User: The target here is an SMI1/KNR4 family protein from Bacillota, and the starting design is an 88-residue minibinder. What is known about the target, and where does the binder sit on it?
Target sequence, possibly one domain of the full protein: MKIELYEENQAICMEDIKDFEDKMHISLPKDYIAFMLCQNGGNPKVCEFELPDKSNCSVVNEFYPIGSMENNLYKMNYLEDYSDGFIAIGDDSCGNEILLKVNGENIGEIYFYDHDVDPEEENNMHYLAKSLTDFLKLLK
Starting binder sequence: SDDDDGSRRTSRGRRIAGREISSLIKNAQDLDDDEIEDGIEYIRDRYGLEPEVVDFLRDLLARRSDLTVQEMKRSYAKFMHELRERRA

Backbone model:
């Protein structure tokens, strides 16, 4: 599946995917791998999405590329611990993350991590979609 | 002036700055004009906000009594998207 981006990053191959998986000790979902092989991250032009409760929405800032660039997927994750088998694959303009489930149950699911919510008081993790492919279809 | 990543213009630095901006917006209706300006300058100085972003935040948060937190966050997100579009 392709989306419109402002810039395209240098393309990657399966070796790049496997190197990332080895560095993070994870296995990436197949549709995410297919997307990254087709389009290696970037800043989507059509980028608005609603949270499931429809009272809140956000704008995707970027999907992180794999490679040596400054905003690479490894660098954006290696100091983070989202628990429950998640990695961040992108963010919004307010420093919240778009998370991908990569371990445990429901691998491939997409969540929104909200930093403005105190996790002691409210759920800071909001389900967005069953897969990256389905999440991309929600962008408007 | 930078922390672990060595540059406040990095994507990691921008993500962290975004969190600080979001927090300022979340609390803005409880702050007076001087506190708002101090907050903007703190974030600018620590994370290296571009002047155009600083100017936008000043204009946006000056109108905080007329907007909800959600409206302000959405306005900021759209501005950052438009800024990226102009530079593409």

Expert: The target is a compact mix of helices, strands and loops. The modelled site runs across strand residues such as E48, C57, V59, G95 and E97, a short helical stretch at K75 and M76, and loops carrying Y6, N43, E70, S93, C94, H115 and D116. Much of it is acidic, with small and greasy patches between the charges. Two binder helices cover it. Helix 1 brings S11, R12, R15, R19, S22 and K26; helix 4 brings Q70, K73, R74, Y76, A77, M80, H81, R84 and E85. Every structure and every outcome discussed here comes from a prediction model, and nobody has measured binding.

User: Take the first candidate, R15L with Y76F. How does it compare with the starting design?

Expert: It underperforms the starting design in silico, so the start remains the current lead. R15, on helix 1, forms salt bridges with the target's E80 and E97 and hydrogen bonds to Y64 and the backbone of M76. L15 still packs against M76, D91, G95 and E97, but the polar links are gone. On helix 4, F76 only grazes S93 and C94, where Y76 packs. An uncharged side chain probably suits this acidic pocket poorly, though the pair can't be split.

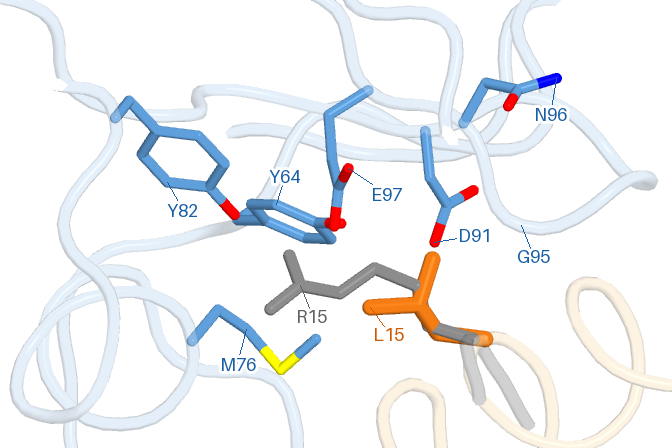
Close-up of R15L, with the old side chain in gray, the new one in orange and the target's residues, including Y64, M76, E97 and D91, in blue. Only one of the repeated predictions is pictured each time, with dashes for its possible hydrogen bonds; only those that persist from model to model count as bonds in the text.

User: What about the candidate A77N, a single substitution on helix 4?

Expert: This one outperforms the start in silico and becomes the current lead. A77 packs on the target's V59 and does nothing else. N77 keeps that packing and adds a hydrogen bond to the backbone of S93. A small polar side chain appears to fit here because it can use an exposed backbone group without giving up its neighbor.

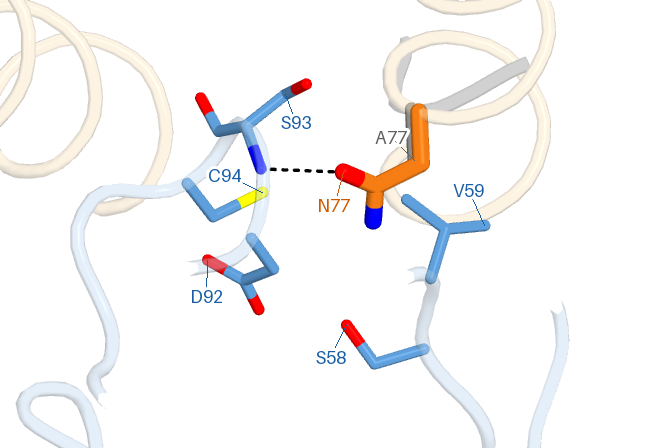
Close-up of A77N beside the target's S58, V59, D92, S93 and C94.

User: Now G18L, on helix 1, added to the lead with N77. Does filling a glycine help?

Expert: No, it underperforms the current lead by a wide margin in silico, and the lead stays. G18 lies lightly against the target's S93, C94 and G95. L18 packs on S93 and G95, yet nearby S11 loses its side-chain hydrogen bond to E70 and its packing on N71, and R12 loses M76. The likely reason is size: the helix sits close to the target here, and leucine may be too bulky.

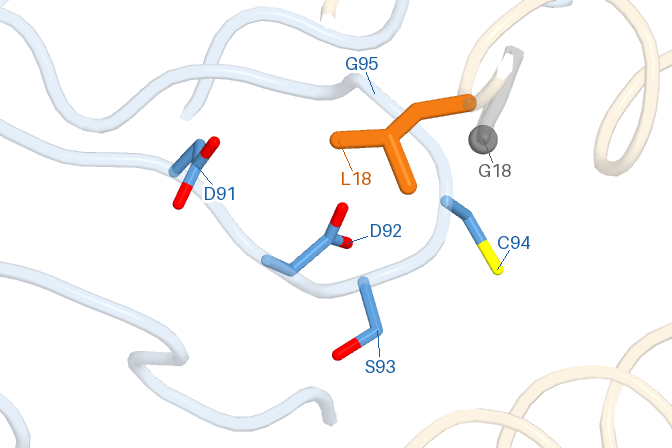
Close-up of G18L near the target's D91, D92, S93, C94 and G95.

User: How does D66S on helix 3 do?

Expert: It performs about level with the current lead in silico, so it isn't carried forward. Neither D66 nor S66 has a lasting contact with the target. With nothing to gain or lose at the interface, a flat result is unsurprising.

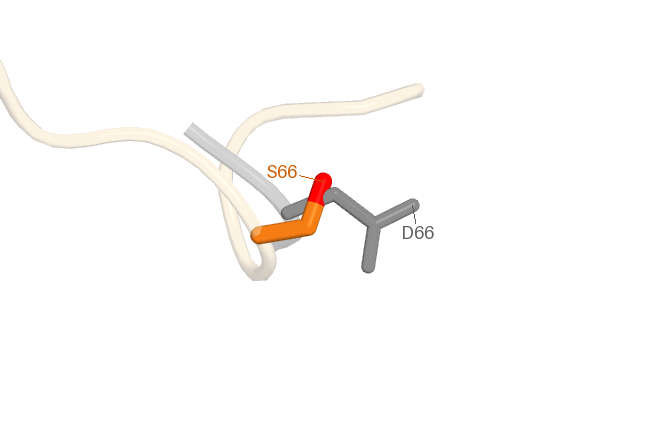
Close-up of D66S, with no target residue near enough to be drawn.

User: And R9K, in the loop before helix 1?

Expert: Again there is no real difference from the current lead in silico, and the lead is unchanged. R9 makes no steady contact with the target, and neither does K9. The swap also keeps the positive charge, so little changes in either respect.

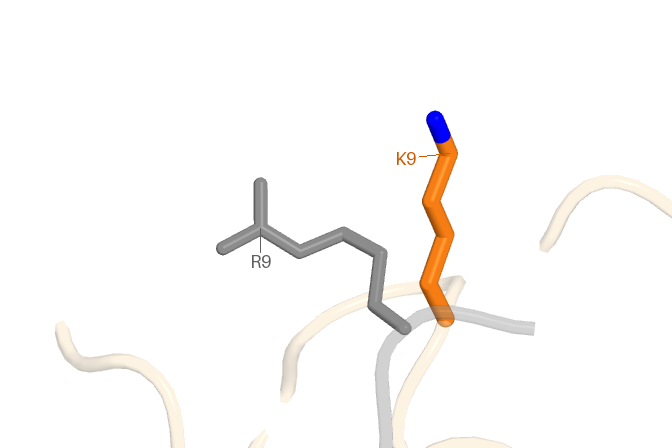
Close-up of R9K, with no target residue near enough to be drawn.

User: The next candidate pairs R19L with Y76T. What happens?

Expert: The pair falls far short of the current lead in silico and is dropped. R19, midway along helix 1, has a salt bridge with the target's E97 and a hydrogen bond to the backbone of G95. L19 loses both, keeping only its packing on G95 and H115 and a backbone-to-backbone hydrogen bond with C94. T76 holds on to C94 but not S93. Losing a charge partner for E97 plausibly hurts, but the two substitutions arrive together, so their shares are unknown.

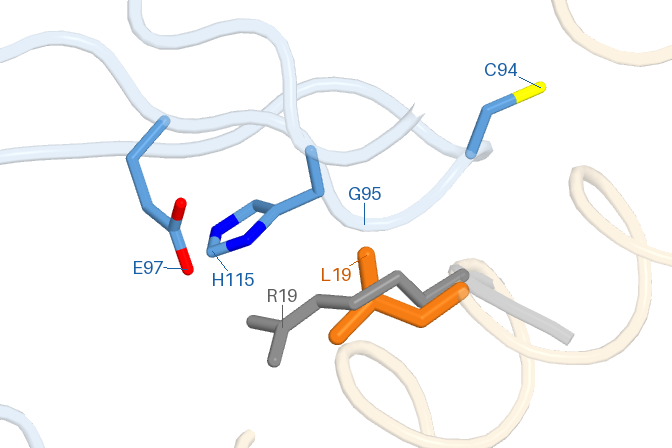
Close-up of R19L near the target's C94, G95, E97 and H115.

User: What if helix 4 carries K73Y and Y76L together?

Expert: That candidate also underperforms the current lead heavily in silico. K73 forms a salt bridge with the target's D116; Y73 replaces it with a hydrogen bond and packing on the same residue. L76 keeps C94 and loses S93, while R74 stops packing on C57. Trading a positive charge for a neutral ring beside an aspartate may be part of the cost, but the pair leaves that open.

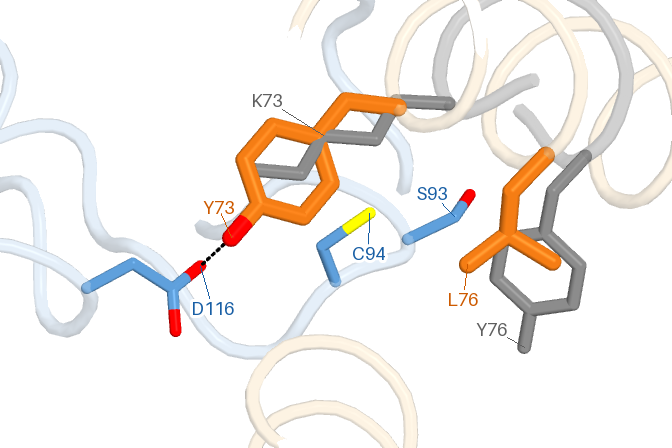
Close-up of K73Y and Y76L near the target's S93, C94 and D116.

User: Consider S22Y with A88L, one on helix 1 and one in the loop at the binder's end.

Expert: Far worse than the current lead in silico, and the lead stands. In the lead, S22 packs on the target's C94 and hydrogen-bonds to D116, and A88 packs on Y6. With both substitutions in place, the model no longer settles on a trustworthy placement for the binder, so the new contacts can't be read. The larger Y22 may not fit where a small serine did, but L88 could equally be involved.

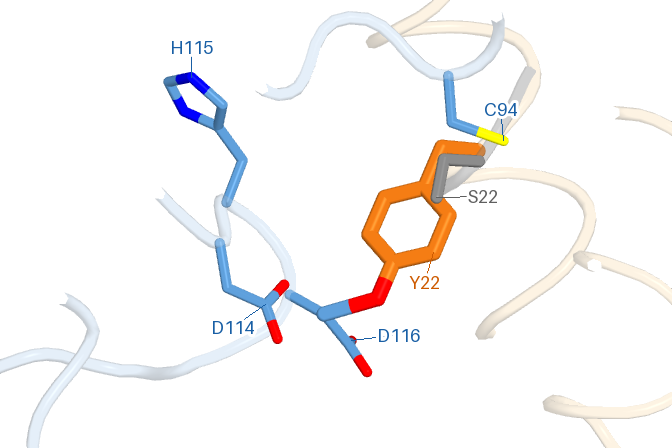
Close-up of S22Y near the target's C94, D114, H115 and D116.

User: T10F puts an aromatic ring at the start of the helix 1 contact region. Is it useful there?

Expert: It underperforms the current lead in silico. T10 packs on the target's E70, whereas F10 finds no steady partner. Its neighbor S11 also loses both hydrogen bonds to E70 and its packing on N71. A greasy ring has little to offer an acidic residue, which may be why this corner loosens.

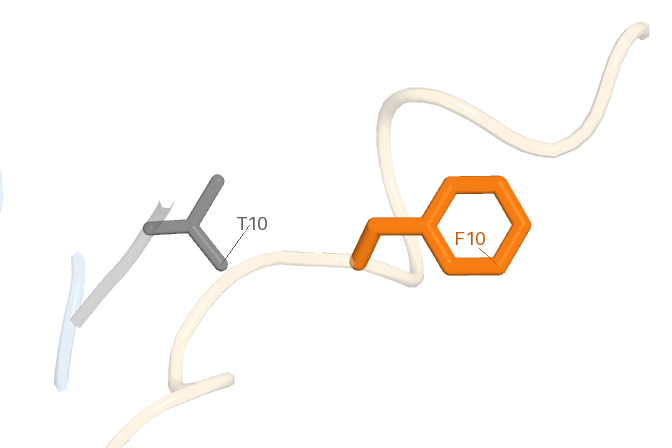
Close-up of T10F, with the old binder laid onto the new pose and no target residue near enough to be drawn.

User: Then S11I, combined with A88S?

Expert: In silico this candidate trails the current lead by a large margin. S11 makes two hydrogen bonds to the target's E70, one through its backbone and one through its side chain, and packs on N71 and M76. I11 keeps only M76. S88 still packs on Y6, as A88 does. Isoleucine can't replace the serine's polar side-chain link, a probable part of the loss, although A88S isn't tested separately.

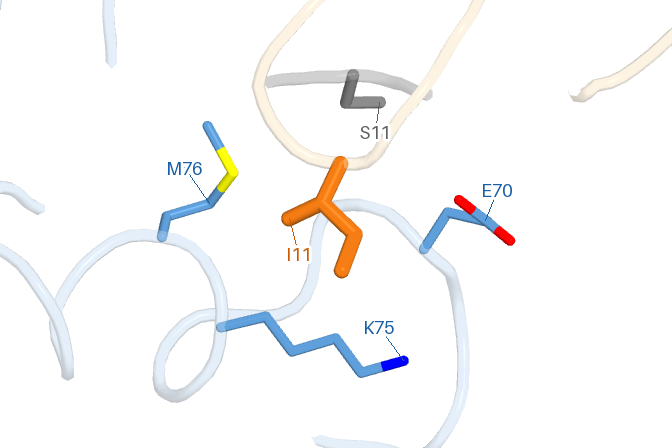
Close-up of S11I near the target's E70, K75 and M76, with the old binder laid onto the new pose.

User: R15 comes up again, this time as R15Y alone. Can tyrosine do the arginine's job?

Expert: Not according to the predictions: R15Y alone underperforms the current lead by a wide margin. Y15 packs on the target's M76 and hydrogen-bonds to E97, but both salt bridges, to E80 and E97, disappear, as do the links to Y64 and the backbone of M76. Tyrosine can form hydrogen bonds but lacks the positive charge that two glutamates seem to favor.

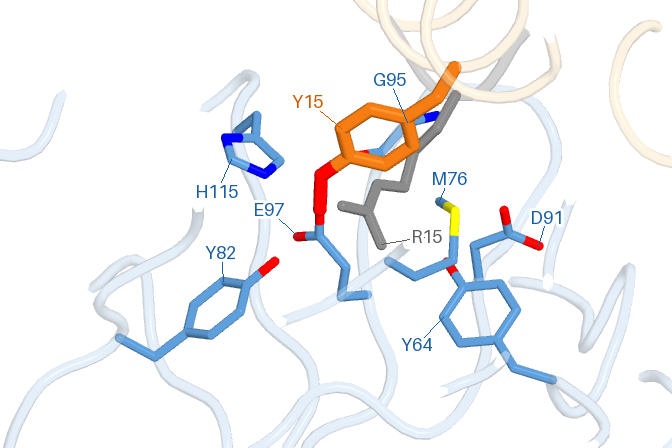
Close-up of R15Y near the target's Y64, M76, Y82, D91, G95, E97 and H115.

User: What does R9I do, now that the charge at position 9 is removed?

Expert: It matches the current lead in silico, near enough, and the lead is kept. I9, like R9, has no steady contact with the target. The salt bridge between the binder's R14 and the target's E70 drops out of this model, yet the outcome barely moves. Position 9 appears too far from the surface for its chemistry to matter much.

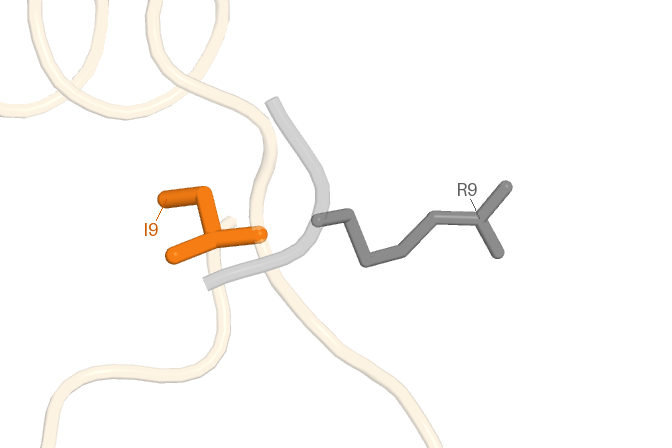
Close-up of R9I, with no target residue near enough to be drawn.

User: And R15L with R19W, replacing two helix 1 arginines at once?

Expert: The double substitution underperforms the current lead in silico. L15 keeps its packing but loses its salt bridges to the target's E80 and E97 and its hydrogen bonds. W19 still packs on G95 and H115 and bonds to the backbone of G95, but it has no salt bridge with E97. Together they leave E97 without either charged partner, a likely weakness that can't be divided between them.

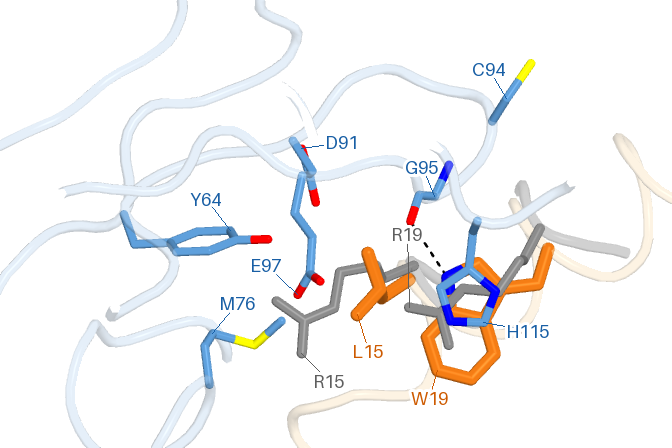
Close-up of R15L and R19W near the target's Y64, M76, D91, C94, G95, E97 and H115.

User: How about S11H, a larger polar residue in place of the serine?

Expert: S11H comes out behind the current lead in silico. Oddly, H11 keeps every listed contact of S11: both hydrogen bonds to the target's E70 and the packing on N71 and M76. The R14 salt bridge with E70 is lost, but R9I loses it too without much effect. The contacts therefore don't explain this result.

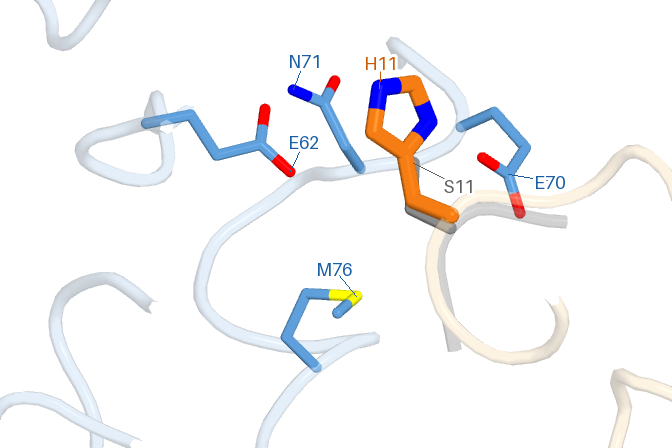
Close-up of S11H near the target's E62, E70, N71 and M76.

User: What of T10Y paired with R14Q?

Expert: This candidate also underperforms the current lead in silico. Y10 packs on the target's N71 instead of E70, and Q14 gives up the salt bridge that R14 forms with E70. S11 loses its two hydrogen bonds to E70 as well. Less contact with that glutamate fits the weaker result, but the data don't say which substitution is responsible.

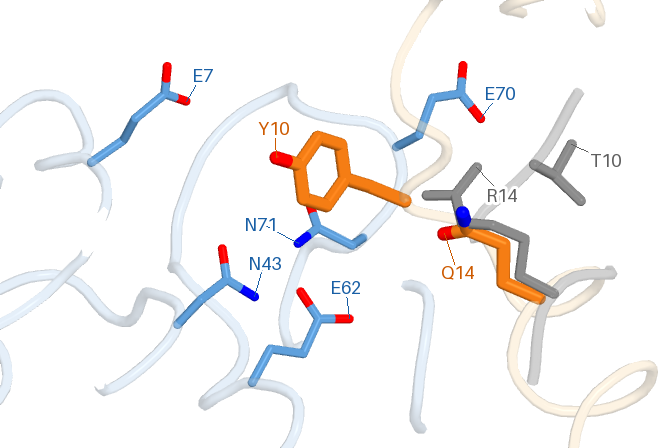
Close-up of T10Y and R14Q near the target's E7, N43, E62, E70 and N71, with the old binder laid onto the new pose.

User: Helix 4 next: R84K, which swaps one positive residue for another.

Expert: R84K outperforms the current lead in silico and replaces it, so the lead now carries A77N and R84K. K84 packs on the target's N43 and hydrogen-bonds to N61, just as R84 does. Since the listed contacts match, they offer no explanation for the gain. What can be said is that a positive side chain is kept here in a shorter form.

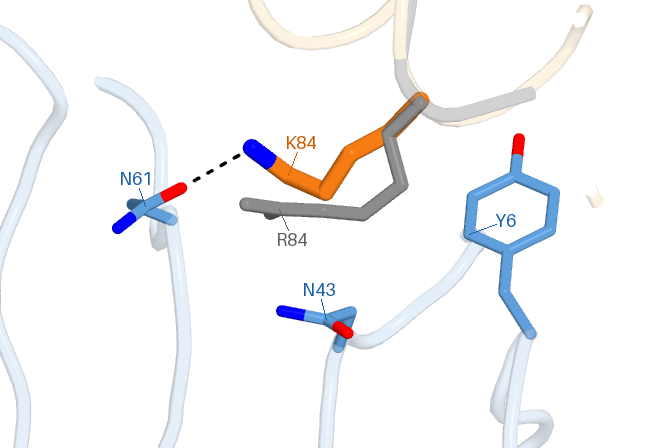
Close-up of R84K near the target's Y6, N43 and N61.

User: Does R9K behave differently on this new lead?

Expert: No, it is on a par with the current lead in silico, just as it was on the earlier one. R9 now brushes the target's E70, and K9 makes no steady contact. Such a slight touch seems to contribute little.

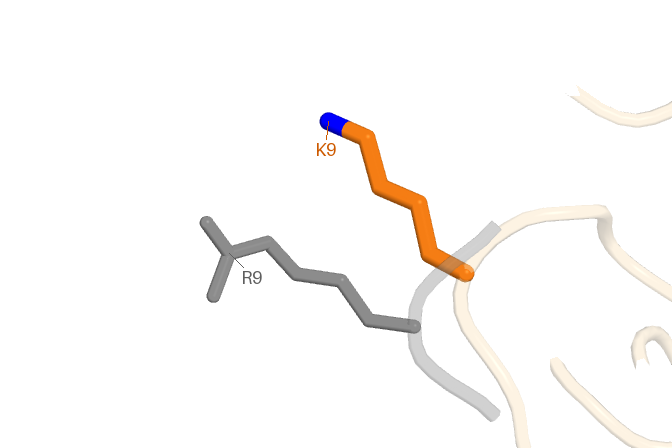
Close-up of R9K on the newer lead, with no target residue near enough to be drawn.

User: Next, R9H with R19Y.

Expert: The current lead outperforms this pair by a wide margin in silico. H9 only skims the target's E80 and D81. Y19 keeps its packing on H115 but loses the salt bridge with E97, the hydrogen bonds to C94, H115 and the backbone of G95, and the packing on G95. The loss of charge and polar contacts at position 19 is the likelier cause, given how little position 9 touches, but R19Y isn't tested alone.

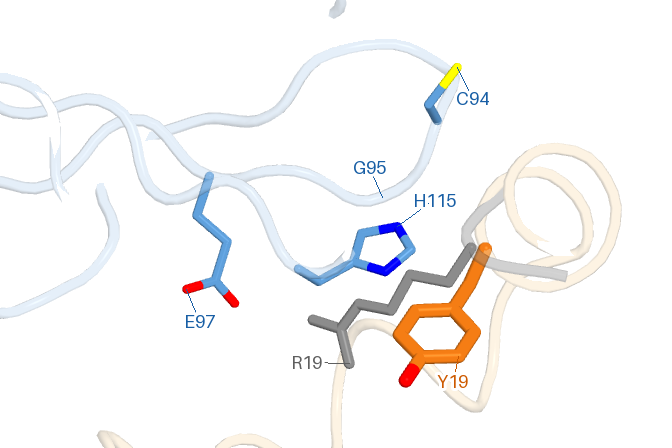
Close-up of R19Y near the target's C94, G95, E97 and H115.

User: And Q29K with R74L? The second removes a charge that faces the target's E48.

Expert: Even so, the pair outperforms the current lead in silico and becomes the new one. R74 has a salt bridge with E48 and packs on C57; L74 keeps only the packing on C57. Neither Q29 nor K29 has a steady contact with the target. A greasy side chain may suit C57 well enough to offset the lost charge pair, but the gain can't be assigned to either substitution.

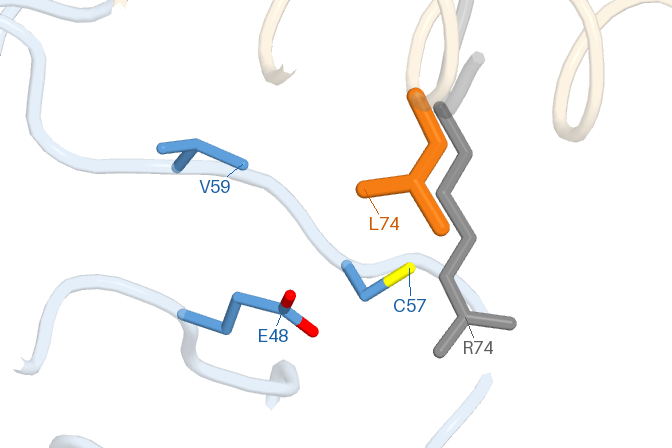
Close-up of R74L near the target's E48, C57 and V59.

User: Which design is best overall, and how does it compare with the start?

Expert: The best is the lead carrying Q29K, R74L, A77N and R84K, which far outperforms the starting design in silico. Its modelled interface is confident. N77 bonds to the backbone of the target's S93, L74 packs on C57, and K84 now forms a salt bridge with E62. E48 still has a charged partner, the binder's K78.
Final binder sequence: SDDDDGSRRTSRGRRIAGREISSLIKNAKDLDDDEIEDGIEYIRDRYGLEPEVVDFLRDLLARRSDLTVQEMKLSYNKFMHELKERRA

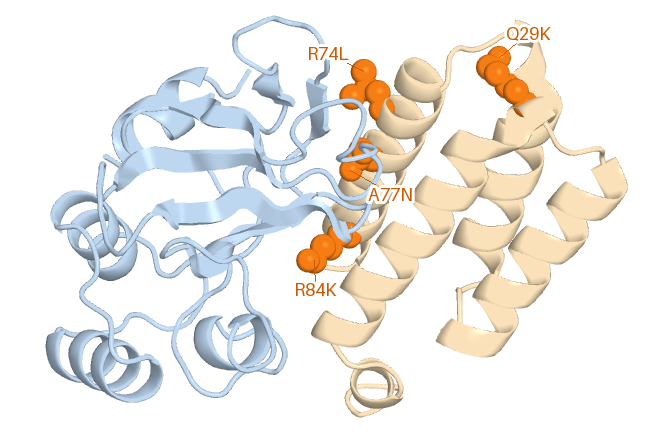
The whole final complex, with the target in pale blue, the binder in pale orange and the side chains that differ from the start shown as orange spheres.

User: So what does this target want from a binder?

Expert: The predictions favor long, positively charged side chains where helix 1 meets the acidic strands. R15 is the clearest case: tyrosine alone does far worse, and leucine appears only in losing pairs. R19, facing E97, points the same way, though leucine, tryptophan and tyrosine are all tested there alongside other changes.

Near E70, the predictions favor small polar residues at T10 and S11. Phenylalanine at 10 and histidine at 11 each do worse alone, so added size is best avoided, even though the contacts don't account for the histidine result. G18 should stay small, since leucine there is costly. S22 may need the same care, but its one test is tied to A88L.

On helix 4, asparagine at 77 is a well-isolated gain, and lysine at 84 is another, for reasons the contacts don't show. Leucine at 74 is promising beside C57, with the caveat that it arrives with Q29K. Keeping K73 near D116 and Y76 against S93 and C94 looks prudent, but neither is tested alone. Positions 9 and 66 have little contact with the target, and the single substitutions tried there change little, so they are poor places to look for predicted gains in binding.